The binder covers a largely hydrophobic patch of strands on its target, together with the neighbouring loops and a short helix, with charged residues around the rim. The target is a DUF190 domain-containing protein from Actinomycetes, and the binder is a helical miniprotein of 93 residues.

Target sequence: MRPTGPALRVTIFIGENDTWHHKPLHSEIVHRAHAAGLAGASVFRGIEGFGASSLIHTSRLLSLSEDLPVAVVIVDTEERVRAFLPQLDELVAEGLVILDDCEVVRYVGRGPKEPR

Starting binder: SPKLSKKQQEELAKETEESMAKGLDLIKQLSEKDPEAKALKIDIGFFVMFLRTAFAPEKLSKIPVEMLDEIREFQKENIEYFKKYAEEIKARN

A model of the two together, with the target as the first chain:
């Protein structure tokens, strides 16, 4: 069971083809987050309007790069996120890491869920 | 189709670094509490990282010269949008 209430959101911007010891870096971050017992980690591609406001990308310019940015997003308590930060310092030599306060309003179990 | 000249590559590299620096500076200025400011930081983050990956110095020699104006306009329009939206957020708070 994960707590509701105050939390931290970590957003980690890296290249989708960045590697750690010959593996995808985004996969290594997710693996380490899971091993550290964090509530979850998700990887997002920056192809479409992030936050529903990114209308400025063009599909033609996106085709110029074989290596697009991704964001790994982690949400957990401040204590657990801050305990994980040293691993990010090791893994993300060059990249952008943003911390934001957030609130977990609802934490719903595991596996497939019935729509409500 | 012809690719960017060496001079064009150097100019674009400098312009790209300036655009990235402007984006990062805006992220530093944005409110830590305002939900719209938080969302804007994510948009700017993807923009900055896209510039870093797509227009890395080693990739510039492969860019068709015909795309140069579109690339410059893309960077300029996004930076102008981010600045304007950041100002609107500040004015409402």
């Amino acid at each position: 069971m994960r707590p509701t209430g105050p939390a931290l959101r970590v957003t980690i911007f890296i290249g989708e083809n960045d590697t750690w010891h010959h593996k995808p870096l985004h996969s290594e971050i997710v693996h380490r987050a899971h091993a550290a017992g964090l509530a979850g980690a998700s990887v997002f591609r920056g192809i479409e309007g992030f936050g529903a406001s990114s209308l400025i990308h063009t599909s033609r310019l996106l085709s110029l790069s074989e290596d697009l940015p991704v964001a790994v997003v982690i949400v957990d308590t401040e204590e657990r996120v801050r305990a994980f930060l040293p691993q990010l310092d090791e893994l993300v030599a060059e990249g952008l890491v943003i911390l934001d306060d957030c609130e977990v309003v609802r934490y719903v179990g595991r596996g497939p869920k019935e729509p409500r | 189709s012809p690719k960017l000249s060496k001079k064009q590559q150097e100019e674009l590299a400098k312009e790209t670094e300036e655009s990235m620096a402007k984006g990062l500076d805006l992220i530093k200025q944005l409110s830590e509490k305002d939900p719209e400011a938080k969302a804007l930081k994510i948009d700017i983050g993807f923009f900055v990282m896209f510039l870093r990956t797509a227009f890395a110095p080693e990739k510039l020699s492969k860019i068709p010269v015909e795309m140069l104006d579109e690339i410059r306009e893309f960077q300029k329009e996004n930076i102008e949008y981010f600045k304007k939206y950041a100002e609107e957020i500040k004015a409402r708070n």

All structures and binding effects here are inferred by computation, not observed. Each design is compared with the template, meaning the best design so far.

## Design 1

Problem: Is the F46W variant going to bind the target worse?

Solution: No, it is predicted to bind better, and it becomes the template. Position 46, in the binder's second helix, rests against target F13, R45, G46, P69, V70 and A71 with either side chain. The larger tryptophan ring probably fills this mostly nonpolar site more completely. Binder K59 also gains a salt bridge to target D67.

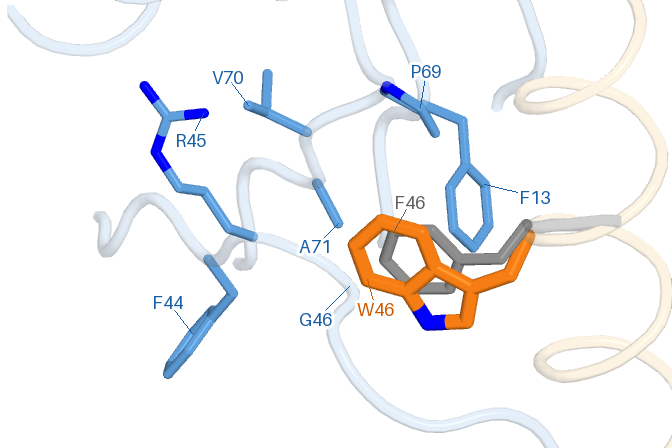
F46W near target F13, P69 and A71, with the old side chain gray, the new one orange and target residues blue. These views use one predicted model apiece and draw its polar contacts as dashes; the discussion ignores those that don't recur across predictions.

## Design 2

Problem: Is this binder improved by I42F/W46F?

Solution: It appears not; predicted binding worsens. In the second helix, binder F42 trades target I98 for F13 and A71, while binder F46 loses target V70 and A71. Giving up tryptophan could explain the decline, so the effect of I42F itself is unknown.

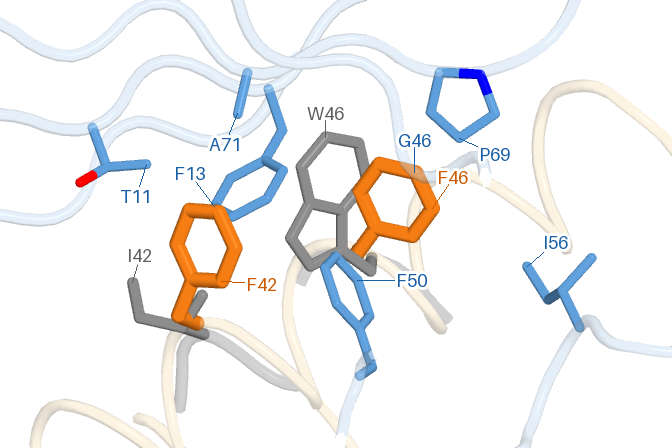
I42F/W46F beside target T11, F13, P69 and A71.

## Design 3

Problem: What's K38S/D43E/M49F/M67S likely to do to binding?

Solution: Likely diminish it. Binder M67, in the fourth helix, lies against target R60 and L64, whereas serine only grazes L64. Binder F49 keeps methionine's partners, E43 makes scant contact, and S38 shifts a hydrogen bond from target D101 to D100. Lost hydrophobic packing at 67 is a plausible cause, but it is not isolated.

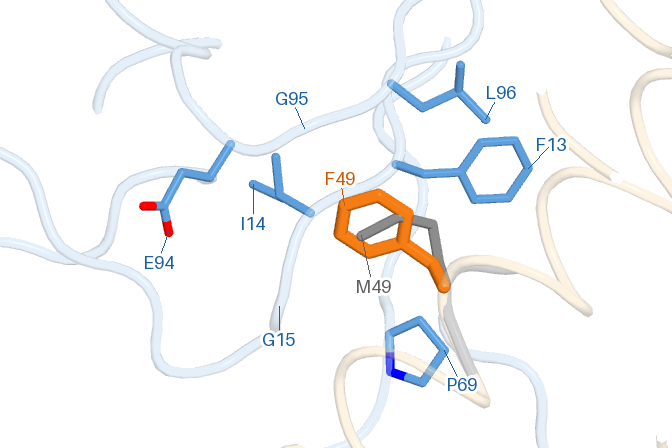
M49F among target F13, I14, P69 and L96.

## Design 4

Problem: If K38S alone were adopted, would it be worth keeping?

Solution: Not especially; computed binding barely changes. Binder K38, in the second helix, hydrogen-bonds to the backbone of target D101, while serine bonds to D100. One polar contact seems to replace another, which points to the other changes in design 3.

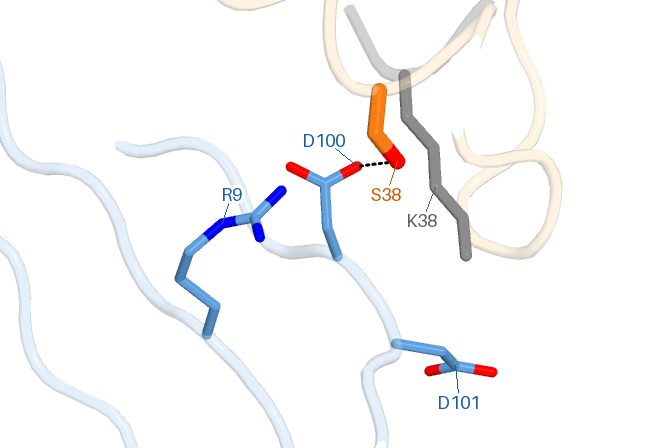
K38S near target R9, D100 and D101.

## Design 5

Problem: Where does the G45I variant land relative to the template?

Solution: Below it, in predicted binding. Binder G45, in the second helix, only brushes target F13 and L96; isoleucine contacts both, plus I98. Yet binder K38 loses target D100 and D101, and binder I42 loses target T11. The added bulk may wedge the helix away from the strands.

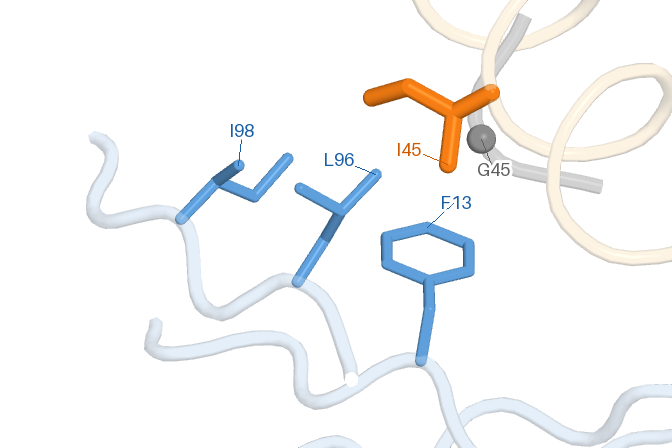
G45I facing target F13, L96 and I98.

## Design 6

Problem: Does W46H/E70Q/E73Y/Y81F compromise recognition of the target?

Solution: Yes, modelled recognition suffers greatly. Of tryptophan's partners, the smaller, more polar histidine keeps only target F13, and it picks up the target's F50. In the fourth helix, binder Q70 loses the salt bridge to target R60, while binder Y73 and F81 make little or no contact. The losses at 46 and 70 may both contribute.

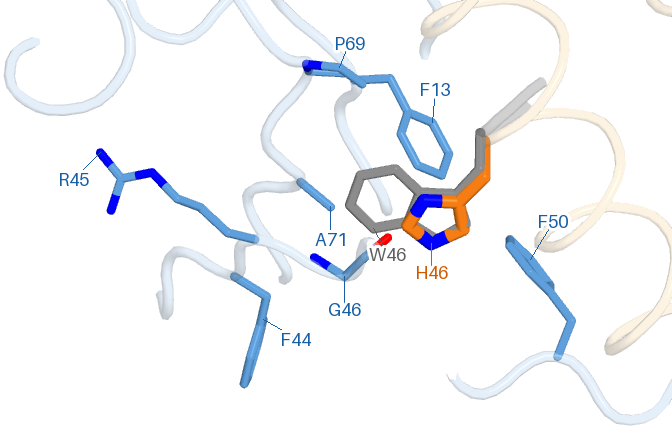
W46H with target F13, F50, P69 and A71.

## Design 7

Problem: Is the L24V/E32G/K38S/Y85K variant going to bind worse?

Solution: No, it is expected to bind better, and all four changes enter the template. Binder G32 forms a backbone hydrogen bond with target D101, perhaps helped by glycine's flexibility in a loop, though E32 makes that bond in some unimproved designs. Binder K41 gains a bond to the backbone of target L99, and binder S38 bonds to target D100. Binder V24 lets go of target L96, and position 85 stays out of contact. No single change can take the credit.

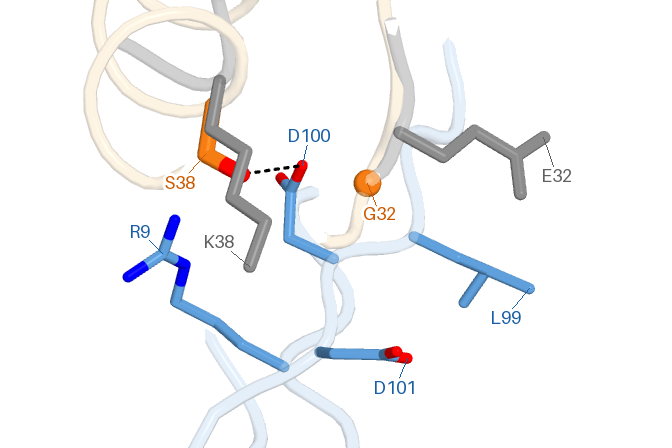
E32G/K38S alongside target L99, D100 and D101.

## Design 8

Problem: Is this binder improved by G45W?

Solution: It appears not; predicted binding worsens sharply. The binder can no longer be placed reliably, so there are no new contacts to read. As with isoleucine, the likely trouble is too little room opposite target F13 and L96.

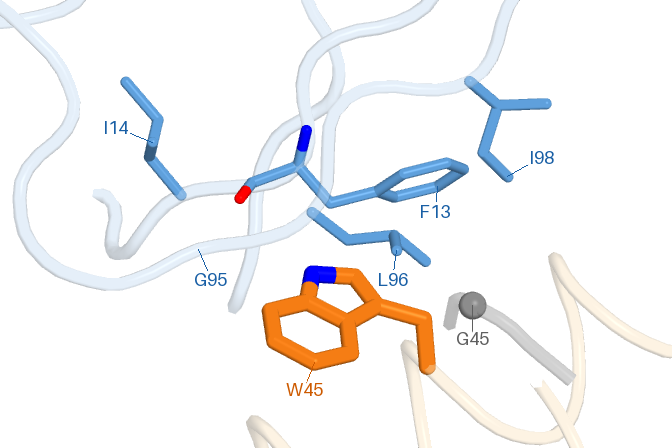
G45W with target F13, L96 and I98.

## Design 9

Problem: What's E66N likely to do to binding?

Solution: Likely nothing, and the template stands. Binder E66, in the fourth helix, only skims target R60, and asparagine makes no lasting contact. A nearby opposite charge apparently adds little without a steady salt bridge.

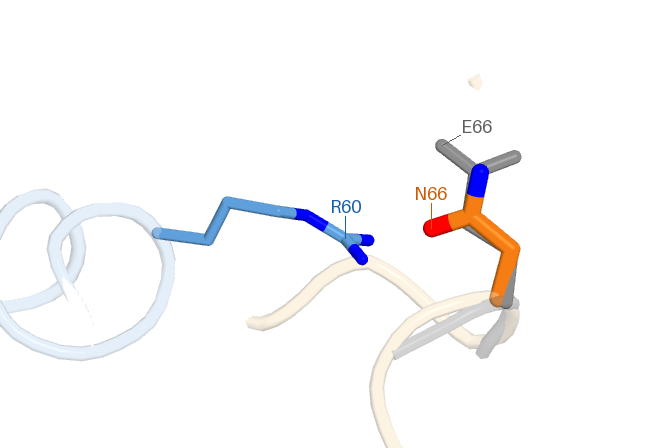
E66N near target R60.

## Design 10

Problem: Would F50Y/E66L be worth keeping for binding purposes?

Solution: Not especially; modelled binding hardly moves. Binder F50, in the second helix, nestles against target L61, L62 and L68. Tyrosine contacts target L68 and P69 and hydrogen-bonds to the L61 backbone, possibly offsetting the lost leucine packing. Binder L66 remains marginal, like the glutamate it replaces.

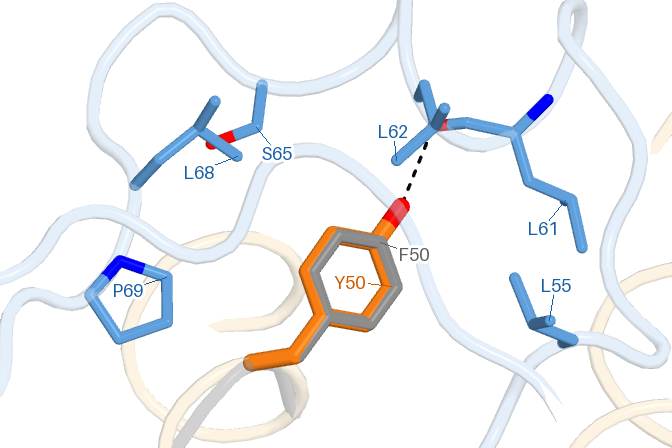
F50Y among target L61, L62, L68 and P69.

## Design 11

Problem: Where does S31D land relative to the template?

Solution: On par, by prediction, so it is not retained. The binder's loop serine scarcely reaches target D100, and aspartate finds no steady partner, so there seems little to lose. A new contact between binder F74 and target I56 brings no evident benefit.

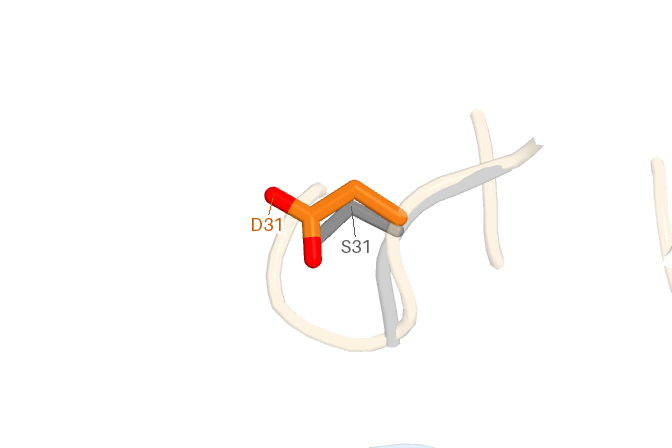
S31D, with no target residue close enough to draw.

## Design 12

Problem: Does M49I/Y81E compromise recognition of the target?

Solution: No, predicted recognition improves, and both changes join the template. In the second helix, binder I49 keeps target F13, I14 and P69 but drops G95, while binder V48 gains target L96. Binder E81 gives up tyrosine's contact with target A52. The more rigid isoleucine may seat the helix better, but the contacts do not clearly explain the gain, and neither change is tested alone.

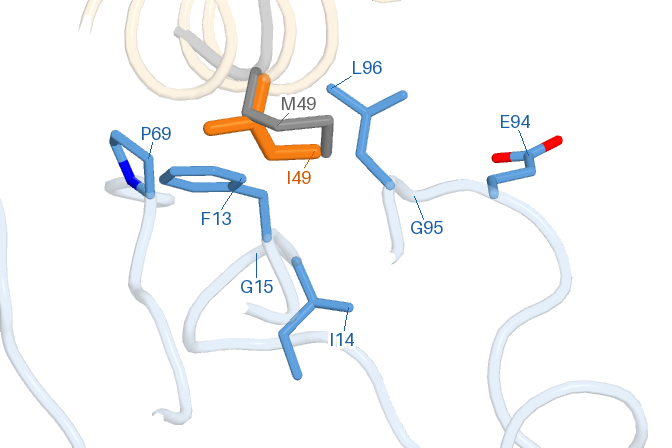
M49I beside target F13, I14, P69 and L96.

## Design 13

Problem: Is the N78D variant going to bind the target worse?

Solution: No, it is computed to bind about equally, and the template stays. Binder N78, in the fourth helix, touches target L55, and aspartate does not. A polar side chain against leucine presumably contributes little.

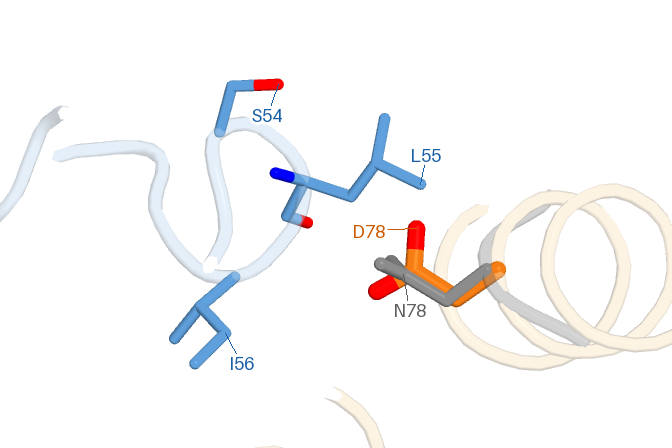
N78D near target S54, L55 and I56.

## Design 14

Problem: Is this binder improved by S31R/D43Y/W46S/R52F?

Solution: It appears not; predicted binding is far worse, and no dependable bound arrangement emerges. Serine lacks tryptophan's broad ring, and phenylalanine cannot reproduce binder R52's salt bridge to target D18. These are likelier causes than the changes at binder positions 31 and 43, which have little contact in the template.

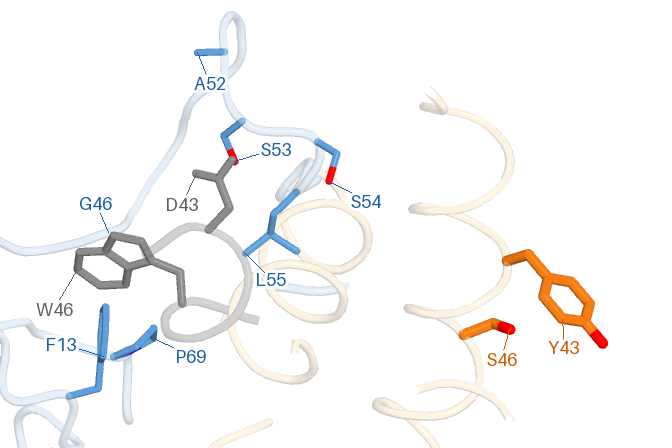
D43Y/W46S laid onto the template's pose, near target F13, S53 and P69.

## Design 15

Problem: What's K33Q/S38H/W46L/R52Y likely to do to binding?

Solution: Likely diminish it severely. Binder L46 keeps target F13, P69 and V70 but loses R45, G46 and A71. Binder Q33 and Y52 forfeit salt bridges to target D101 and D18, respectively, and binder H38 bonds to target R9 instead of D100. Reduced packing and lost charge pairs probably add up.

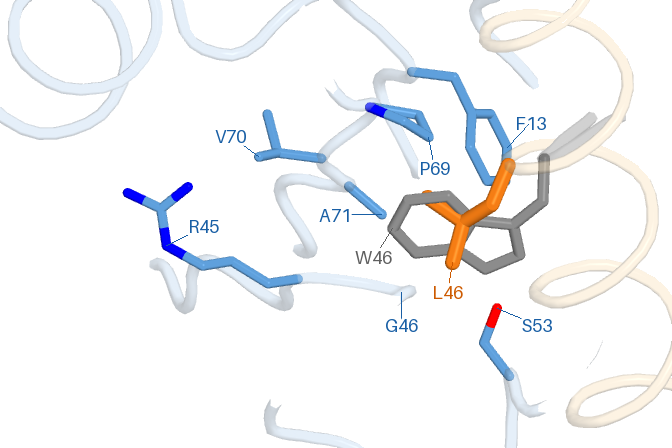
W46L among target F13, P69, V70 and A71.

## Design 16

Problem: If R52Q were adopted, would it be worth keeping?

Solution: No, computed binding declines with it. Binder R52, in the second helix, forms a salt bridge with target D18 and a hydrogen bond to the backbone of target E94. The shorter, neutral glutamine only grazes E94 and G95, suggesting that this acidic rim rewards reach and positive charge.

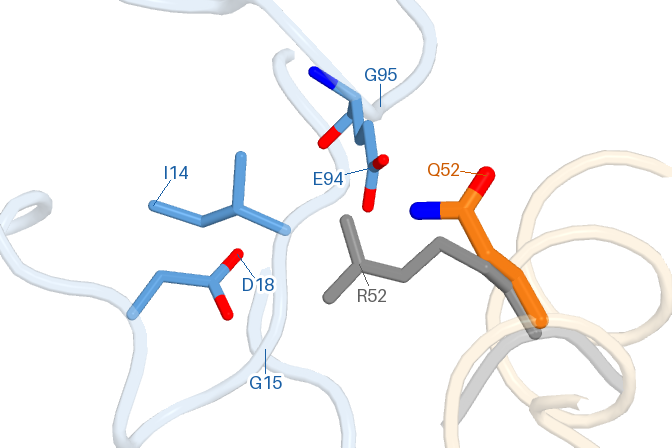
R52Q beside target D18, E94 and G95.

## What the target wants

The best overall is design 12, predicted to bind far better than the start. It carries L24V/E32G/K38S/F46W/M49I/Y81E/Y85K.

Final binder: SPKLSKKQQEELAKETEESMAKGVDLIKQLSGKDPEASALKIDIGWFVIFLRTAFAPEKLSKIPVEMLDEIREFQKENIEEFKKKAEEIKARN

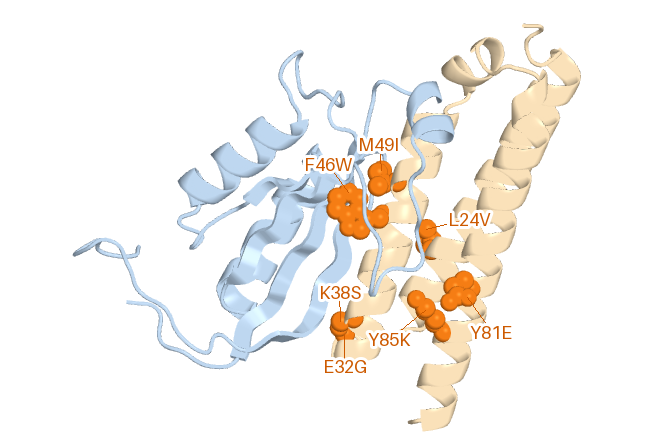
The final complex, with the target pale blue, the binder pale orange and side chains that differ from the start as orange spheres.

The predictions favor a second helix lying close against the target's strands. They prefer tryptophan at binder position 46 and glycine at 45, where both larger residues tried do worse. Hydrophobic binder residues I42 and I49 complete the packing around target F13, and binder position 50 appears to accept phenylalanine or tyrosine.

At the rim, they favor arginine at binder position 52, facing target D18 and E94. The best design also holds target D100 and D101 through binder G32, K33, S38 and K41, and covers the target's short helix with hydrophobic M67 and acidic E70, though none of these is shown to help on its own. Binder positions 31, 66 and 78 tolerate the single changes tried. The predictions argue against adding bulk at 45, shrinking the ring at 46 or removing the arginine at 52.